Q: What surface of the target, a cupredoxin-like protein, does this antibody Fv cover?

A: It covers several strands and their neighbouring loops, a patch that includes glutamates, histidines and a short glycine-rich stretch. Every structure described here, and every gain, loss or lack of change, is a computational estimate rather than a measurement.

Q: Here is the target: MTTIRHLALGAATVAALALGGCGNAADSAAPAPQPASPAAAAAPSAAPQAPATKRIEITVAGGKVQGGLQRIEIPLGTPVTLVVTSDENDEVHLHGYDREAELTAGTPATIEFTADQPGVFELELHGSGTQLAKLEVR

And here is the starting Fv, with each chain numbered sequentially: VH: EVKLEESGGGLVQPGGSMKLSCVASGFTFSFAPMNWVRQSPEKGLEWVAEIKLSGKPNGTHYAESVKGRFTISRDDSKSSVYLQMNNLRPEDTGIYYCTRRRGRYLDYWGQGTLVTVSA VL: DIVLTQSPASLAVSLGQRATISCRASESVANEFNNELNWFQQKPGQPPKLLIYSASKLASGVPARFSGSGSGTDFSLNIHPMEEDDIAMYFCQQGLEPPYTFGGGTKLEIK

The two are predicted to dock like this:
């Protein structure tokens, strides 16, 4: 999974290597007749794609996680969007990554992070003490 | 930096009243449950009261030994929590700490204010 | 009320050695996810300072020589290696439900 993080960070270069022009090499047949097939630059092998962002939505009502407490598996290196909504004011905390967000009743709170540390991490509410989920990053 | 500063302690006679204050800074006060914990040589550390976020039903809790005599309150606009103590007894003597709860633990404490209940 | 009993009441440990402090709860302090048993250090003239929460999780800024273990009703705080800075009182505390009770404390000294 380290490769995905490097490719995500270095893959800004896959946006045609800053050479903007490289993207057209192999298939640049103009409308004008051209007698020679280029022996062309084989297109570069496709770079591995960045992992899709994993969206995790959690709703708290009446002091309880709706749908029950969950263990959620997240591949190492995955960009994650956590969205938490509660019927009460509170503060959500993701342990390990140490991200926090204030919850205003009825308004979703969002935590974004890249799951670049393996382990099991708890998501909890600081005010109520309610446990929301365990996130397993492997 | 989180800071909690208690004030209002002192000497009071049995049956008297006293109000403690705690001013908080360095965090969003309105999103934190606040507690009073007292300490004496005879009883050690003793939780006294908690106030949850404003607007929570059943938002205050008290130790049995102080129920009916003590009232915890908060003013979020002043980032302050208070403890009104009435009908004080010698066994209420101790250092009173203001402390913040996060989840299920008390992570920051003030320096404390001494309350002495003596004739 | 959940009564917490600490042992020993006093403990002397040589520098560099292991100190172990026990806490027993009169009933389980576990919920579905965690054991809600916390540990505090208190140096003379200072308020308590959180060391360990949820039985085994290190509070921010606390050195790794502190560790906690246990479940249900039986818990331990370990300090290894013992340093002069660790001379203090140590308290366990349950965070499961009000009243949030404390243990009676353990005095830790250098032997």
């Amino acid at each position: 999974m380290t490769t995905i993080r490097h490719l995500a960070l270095g893959a800004a270069t896959v946006a045609a290597l800053a050479l903007g022009g490289c993207g057209n090499a192999a298939d640049s047949a103009a409308p004008a007749p051209q007698p020679a097939s280029p022996a062309a630059a084989a297109a570069p092998s496709a770079a591995p794609q960045a992992p899709a962002t994993k969206r995790i939505e959690i709703t708290v009502a009446g002091g309880k996680v709706q749908g029950g407490l969950q263990r959620i598996e997240i591949p190492l290196g995955t960009p994650v969007t956590l969205v938490v909504t509660s019927d009460e004011n509170d503060e959500v905390h993701l342990h390990g990554y140490d991200r926090e967000a204030e919850l205003t009743a009825g308004t979703p709170a969002t935590i974004e992070f890249t799951a670049d540390q393996p382990g099991v991490f708890e998501l909890e509410l600081h005010g109520s003490g309610t446990q929301l989920a365990k996130l397993e990053v492997r | 930096e989180v800071k909690l500063e208690e004030s209002g302690g002192g000497l009071v006679q049995p049956g008297g009243s006293m109000k403690l204050s705690c001013v908080a800074s360095g965090f969003t006060f309105s999103f934190a449950p606040m507690n009073w914990v007292r300490q004496s040589p005879e009883k050690g550390l003793e939780w006294v009261a908690e106030i949850k976020l404003s607007g929570k039903p059943n938002g205050t809790h008290y130790a049995e030994s102080v129920k009916g005599r003590f009232t915890i309150s908060r003013d979020d606009s002043k980032s302050s929590v208070y403890l009104q103590m009435n009908n004080l007894r010698p066994e209420d003597t101790g250092i009173y700490y203001c402390t913040r709860r996060r989840g299920r633990y008390l992570d920051y404490w003030g320096q404390g204010t001494l309350v002495t209940v003596s004739a | 009320d959940i009564v917490l009993t600490q042992s020993p009441a006093s403990l002397a440990v040589s520098l560099g050695q292991r100190a172990t402090i026990s806490c027993r709860a009169s009933e389980s302090v576990a919920n579905e996810f965690n054991n809600e048993l916390n540990w505090f250090q208190q140096k003379p003239g200072q308020p308590p300072k959180l060391l360990i929460y949820s039985a085994s999780k290190l509070a921010s800024g606390v050195p790794a020589r502190f560790s906690g273990s246990g479940s249900g009703t039986d818990f331990s705080l370990n300090i290894h290696p013992m340093e002069e800075d660790d001379i203090a009182m140590y308290f366990c505390q349950q965070g499961l439900e009000p009243p949030y009770t404390f243990g009676g404390g353990t005095k830790l000294e250098i032997k």

The first candidate is light Glu36Tyr. How does it fare?

A: It is predicted to leave binding about the same. Light Glu36 only grazes target Gln131, whereas the tyrosine hydrogen-bonds to it and the pose shifts. That bond brings no evident advantage, so the starting design remains the incumbent, the best so far and the base for further edits.

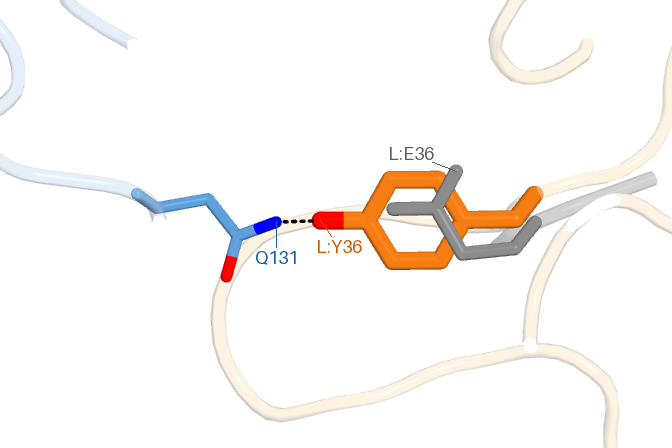
Light Glu36Tyr is shown beside target Gln131, with the old side chain gray, the new one orange and target residues blue. Each close-up shows one of several predicted models, with close polar atoms joined by dashes; the discussion ignores those that don't recur across predictions.

Q: What about heavy Lys56Ala, Arg102Gln and Gly103Ser together?

A: They are expected to reduce affinity sharply. In the incumbent, heavy Lys56 forms a salt bridge with target Glu88, heavy Arg102 pairs with target Glu91 and Glu100, and heavy Gly103 bonds backbone to backbone with target His126. The candidate has no reliable pose. Removing two positive charges from an acidic site plausibly hurts, but no single edit can be blamed.

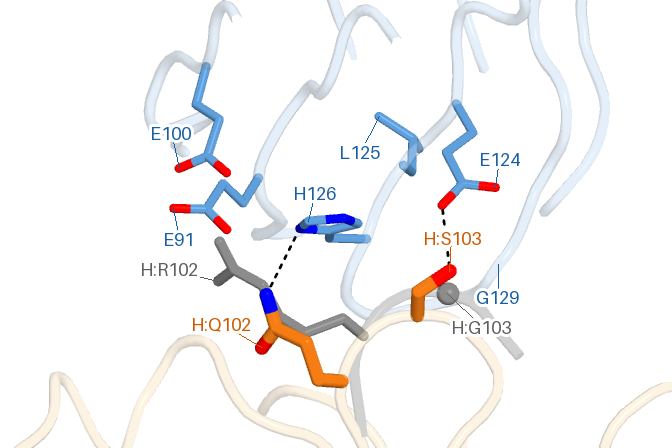
Heavy Arg102Gln and Gly103Ser are shown with target Glu91, Glu100 and His126.

Q: And heavy Ser30Lys with heavy Lys56Trp?

A: This pair is predicted to improve binding and becomes the incumbent. Heavy Trp56 gives up the salt bridge to target Glu88, keeps a hydrogen bond to the backbone of Asn89, and lies against Asp90, Gly127 and Ser128. Heavy position 30 makes no lasting contact before or after. Elsewhere, light Asn31 gains a hydrogen bond to target Gln131, while heavy Thr28 and Leu53 lose packing. Either edit could be responsible.

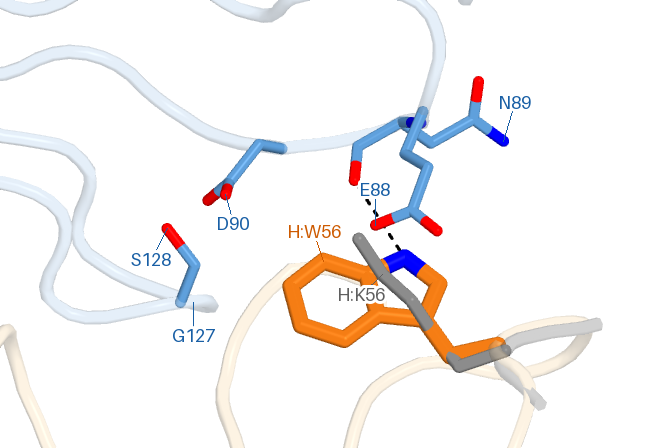
Heavy Lys56Trp is shown with target Glu88, Asn89, Asp90, Gly127 and Ser128.

Q: What comes of adding heavy Phe31Leu and light Phe33Ile?

A: Predicted affinity holds steady, so neither is kept. Both smaller side chains reach less of the target: heavy Leu31 retains Glu91 and Glu102 but leaves Asp90, while light Ile33 retains Leu69, Gln131 and Lys134 but loses Ala133 and a backbone hydrogen bond to Lys134. Heavy Lys30 gains a salt bridge with target Glu102, so gains and losses may cancel.

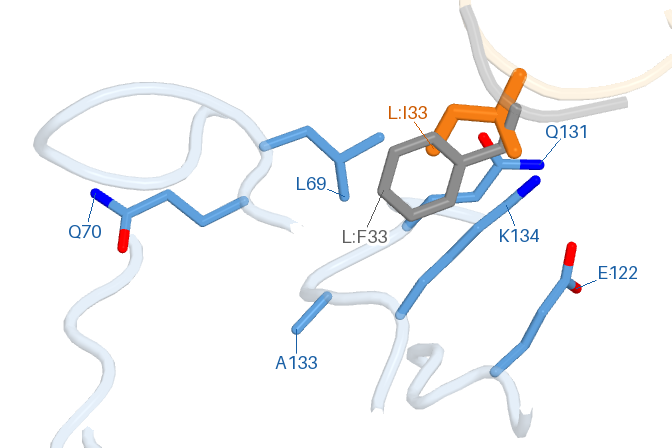
Light Phe33Ile is shown with target Leu69, Gln131, Ala133 and Lys134.

Q: How about light Phe33Lys alone?

A: It is predicted to impair binding severely. The lysine still touches target Leu69 and Gln131 but loses Ala133 and Lys134, and heavy Arg104 loses its hydrogen bond to the backbone of target Gly129. A positive charge probably sits poorly on this partly nonpolar patch, close to the target's own lysine.

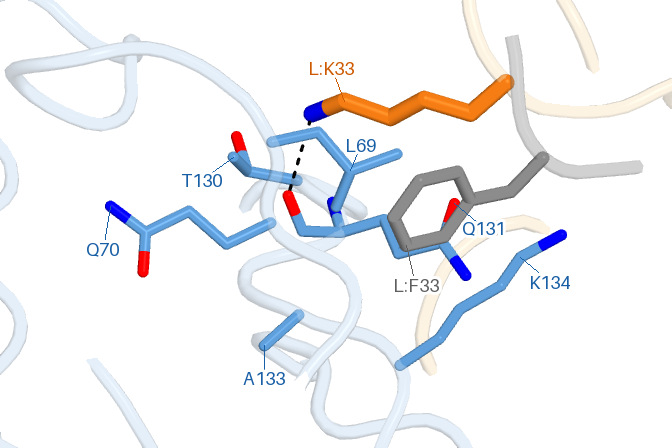
Light Phe33Lys is shown with target Leu69, Gln131, Ala133 and Lys134.

Q: Suppose heavy Arg101Gly comes with light Asn31Trp and light Phe33Met?

A: That combination is expected to reduce affinity. Heavy Gly101 loses the arginine's hydrogen bond to the backbone of target Gly127, light Trp31 loses the asparagine's bond to target Gln131, and light Met33 rests only on target Leu69. Other contacts go too, including the salt bridge from heavy Arg102 to target Glu100. The cost cannot be assigned to one edit.

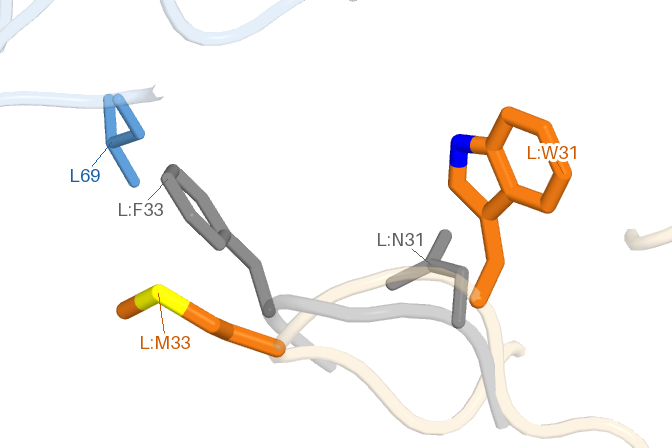
Light Phe33Met and Asn31Trp are shown near target Leu69, with the old binder laid onto the new pose.

Q: What does heavy Phe31Leu do by itself?

A: It is expected to enhance affinity, and joins heavy Lys30 and Trp56 in the incumbent. The leucine sits against target Glu91 and Glu102 without the ring's contact with Asp90, and heavy Lys30 again pairs with target Glu102. The smaller side chain may give its neighbour room to reach that charge. This also suggests that light Phe33Ile offset the benefit earlier.

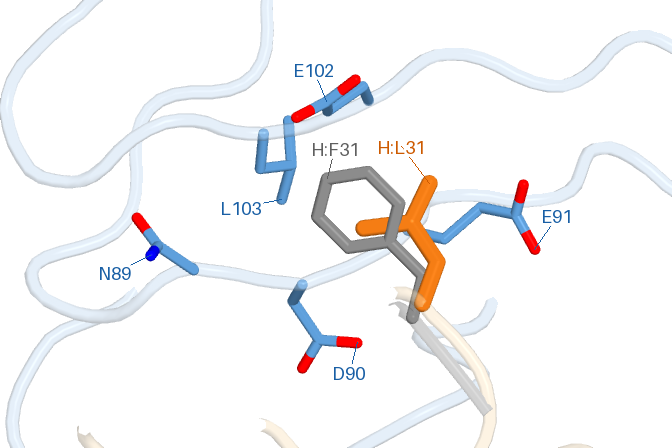
Heavy Phe31Leu is shown with target Asp90, Glu91 and Glu102.

Q: And heavy Arg104Pro with heavy Tyr105Phe?

A: They are predicted to impair binding greatly. Heavy Arg104 lies against target Gly129 and hydrogen-bonds to its backbone, whereas the proline merely brushes target Glu124. Heavy Phe105 loses the tyrosine's faint contact with target His95 and Glu124. Proline cannot donate a hydrogen bond and may distort CDR-H3, though its effect is not isolated.

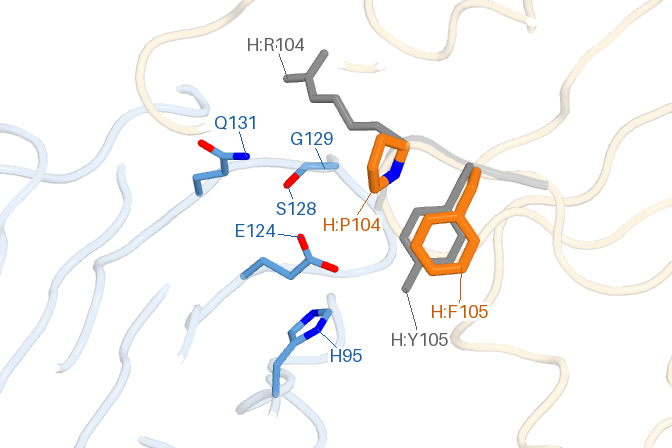
Heavy Arg104Pro and Tyr105Phe are shown with target His95, Glu124 and Gly129.

Q: How do heavy Leu31Tyr, heavy Arg104Asn and light Asn34His fare?

A: Together they are expected to reduce affinity. With a ring back at heavy position 31, contact with target Asp90 returns and the salt bridge from heavy Lys30 disappears. The shorter heavy Asn104 scarcely reaches target Gly129. Light His34 preserves the hydrogen bond to target Glu122 and adds packing, so the heavy edits look the likelier causes.

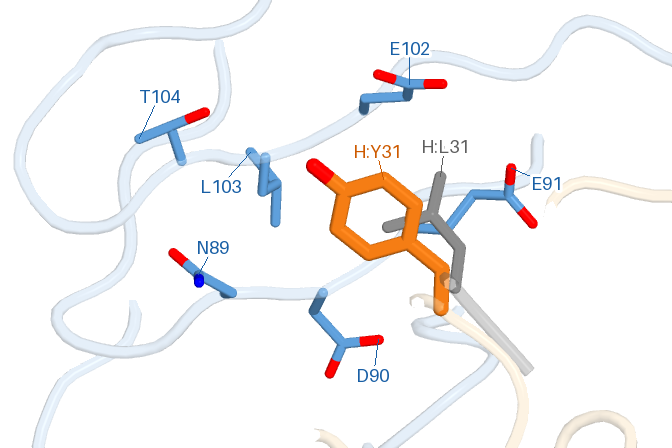
Heavy Leu31Tyr is shown with target Asp90, Glu91 and Glu102.

Q: What about heavy Trp56Arg with light Glu36Phe?

A: No real change in binding is predicted, and the incumbent stays. Heavy Arg56 trades the tryptophan's broad packing for salt bridges with target Glu88 and Asp90, keeping the bond to the Asn89 backbone. Light Glu36, which hydrogen-bonds to target Gln131 in this incumbent, gives way to a ring that leans on it. These may be roughly even exchanges.

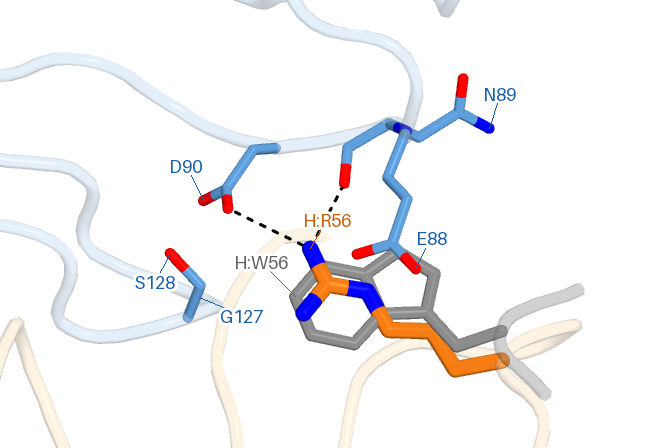
Heavy Trp56Arg is shown with target Glu88, Asn89 and Asp90.

Q: And light Phe33Thr?

A: Affinity is expected to stay much the same, so the phenylalanine remains. Threonine touches target Leu69 and Gln131 but not Ala133 or Lys134, and light Asn34 gains a hydrogen bond to target Gln131. Lysine at this position loses the same packing and fares far worse, which points to its charge or length as the problem.

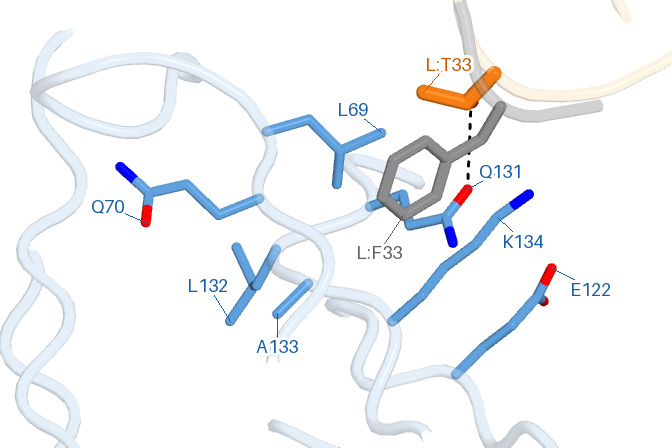
Light Phe33Thr is shown with target Leu69, Gln131, Ala133 and Lys134.

Q: What happens with heavy Trp56Pro, heavy Arg102Gln and light Asn34Glu?

A: This candidate is predicted to impair binding by a wide margin. Heavy Pro56 only skims the target loop around Glu88. Heavy Gln102 still bonds to target His126 but loses the salt bridge to Glu100. Light Glu34 replaces a hydrogen bond to target Glu122 with a nearby like charge, and light Lys57 loses its salt bridge to that residue. Making the binder more negative probably clashes with this acidic surface.

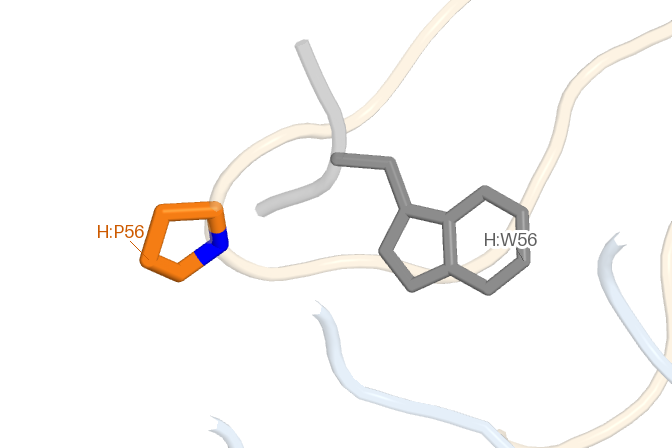
Heavy Trp56Pro is shown with the old binder laid onto the new pose.

Q: How does light Glu36Phe do alone?

A: It leaves predicted binding essentially unchanged and is not kept. Packing against target Gln131 replaces a hydrogen bond to it, and either seems to serve. By inference, heavy Trp56Arg is also close to neutral in the earlier pairing.

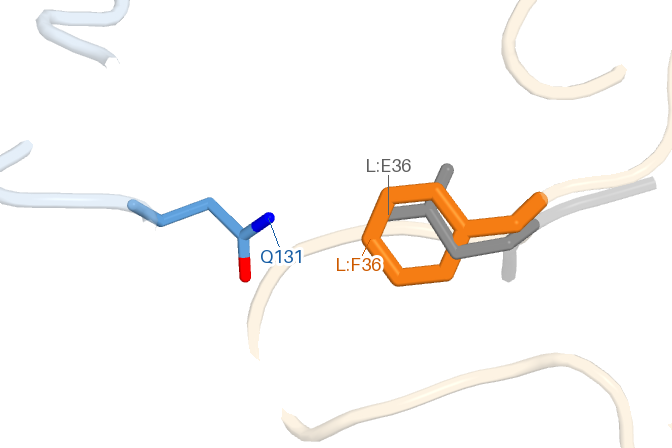
Light Glu36Phe is shown beside target Gln131.

Q: What about heavy Pro57Leu, light Phe33His and light Tyr53Phe?

A: The set is expected to reduce affinity. Heavy position 57 hardly meets target Glu88 either way, light His33 loses target Ala133 and Lys134, and light Phe53 loses a marginal contact with target His95. Since light Thr33 gives up the same packing without penalty, the contacts do not clearly explain this result.

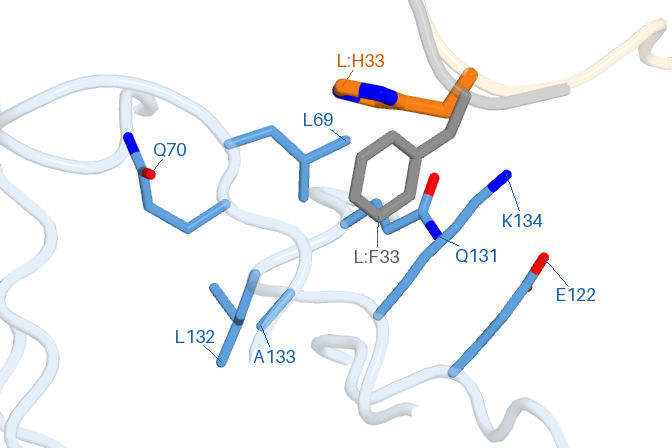
Light Phe33His is shown with target Leu69, Gln131, Ala133 and Lys134.

Q: And heavy Thr28Lys, Trp56Arg and Tyr105Arg?

A: These are predicted to improve binding, and all three enter the incumbent. Heavy Arg105 forms a salt bridge with target Glu124, which the tyrosine only grazes. Heavy Arg56 again swaps broad packing for pairing with target Glu88 and Asp90, and heavy Lys28 just reaches target Glu91 and Glu102, where threonine has no stable contact. Because Arg56 looks neutral earlier, Arg105 is a plausible source of the gain, but no candidate isolates it.

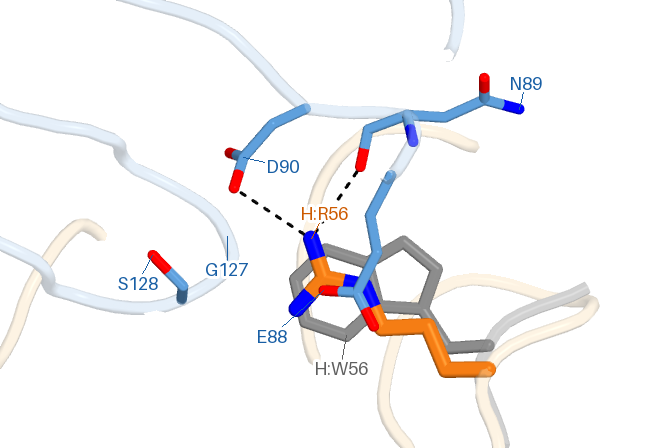
Heavy Trp56Arg is shown with target Glu88, Asn89, Asp90, Gly127 and Ser128.

Q: What does heavy Leu31Lys do?

A: It is predicted to impair binding. The lysine gives up leucine's packing against target Glu91 and Glu102 for glancing contacts. Heavy Lys28 gains a salt bridge with target Glu91, but heavy Lys30 loses its own with target Glu102. Even among acidic residues, this position seems better served by compact packing than by another charge.

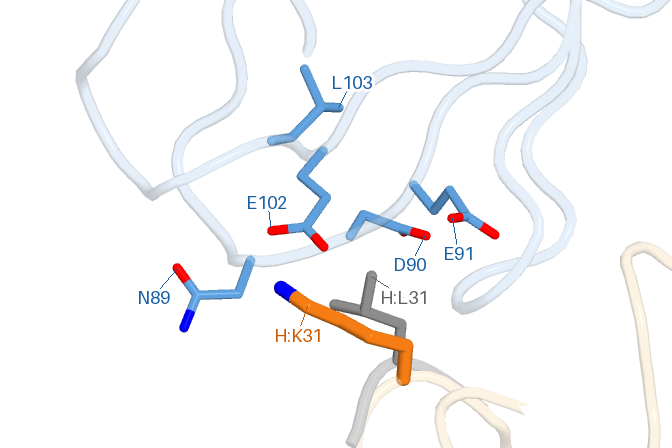
Heavy Leu31Lys is shown with target Asp90, Glu91 and Glu102.

Q: And light Glu32Asp?

A: Expected affinity is about level, so the incumbent stands. Neither side chain holds a steady contact with the target, and a hydrogen bond gained between light Asn31 and target Gln131 makes no evident difference.

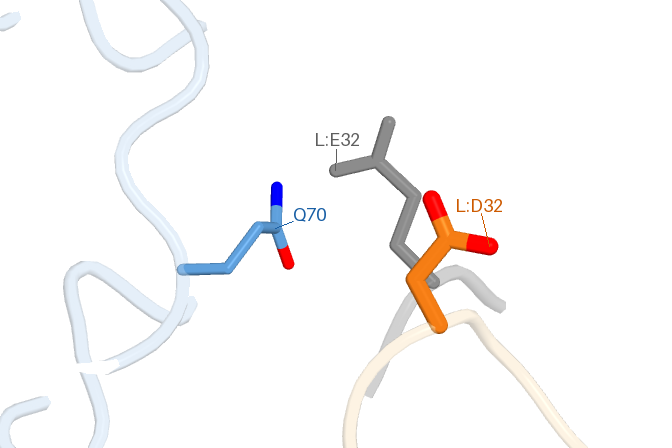
Light Glu32Asp is shown near target Gln70.

Q: Which design comes out best overall?

A: It is the one carrying heavy Thr28Lys, Ser30Lys, Phe31Leu, Lys56Arg and Tyr105Arg, with the light chain unchanged. It is predicted to bind far better than the start, and its interface is modelled with confidence.

Its sequence is: VH: EVKLEESGGGLVQPGGSMKLSCVASGFKFKLAPMNWVRQSPEKGLEWVAEIKLSGRPNGTHYAESVKGRFTISRDDSKSSVYLQMNNLRPEDTGIYYCTRRRGRRLDYWGQGTLVTVSA VL: DIVLTQSPASLAVSLGQRATISCRASESVANEFNNELNWFQQKPGQPPKLLIYSASKLASGVPARFSGSGSGTDFSLNIHPMEEDDIAMYFCQQGLEPPYTFGGGTKLEIK

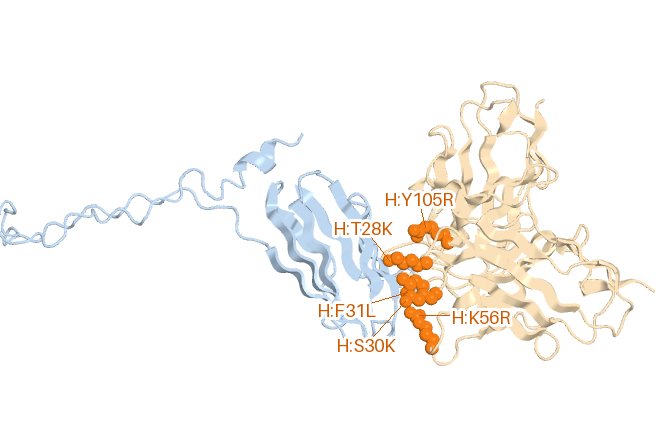
The final complex is shown with the target pale blue, the binder pale orange and the side chains that differ from the start as orange spheres.

Q: So what does this target want from a binder?

A: The predictions favor long, positive side chains placed where they can reach its carboxylates. Heavy Lys30 meets target Glu102, heavy Arg102 meets target Glu91 and Glu100, heavy Arg105 meets target Glu124, and light Lys57 meets target Glu122. Heavy position 56 accepts arginine for salt bridges or tryptophan for packing. Heavy Arg101, Arg102, Gly103 and Arg104 hydrogen-bond along the target loop from His126 to Gly129 and seem worth preserving, though they are only altered alongside other edits.

For packing, the predictions favor leucine over phenylalanine or lysine at heavy position 31, and phenylalanine or threonine at light position 33. Light position 36 is tolerant. They argue against lysine at light position 33 and, less directly, against an acidic residue facing target Glu122 or proline at heavy positions 56 and 104. Positive charge appears to help where it finds a partner without displacing useful packing.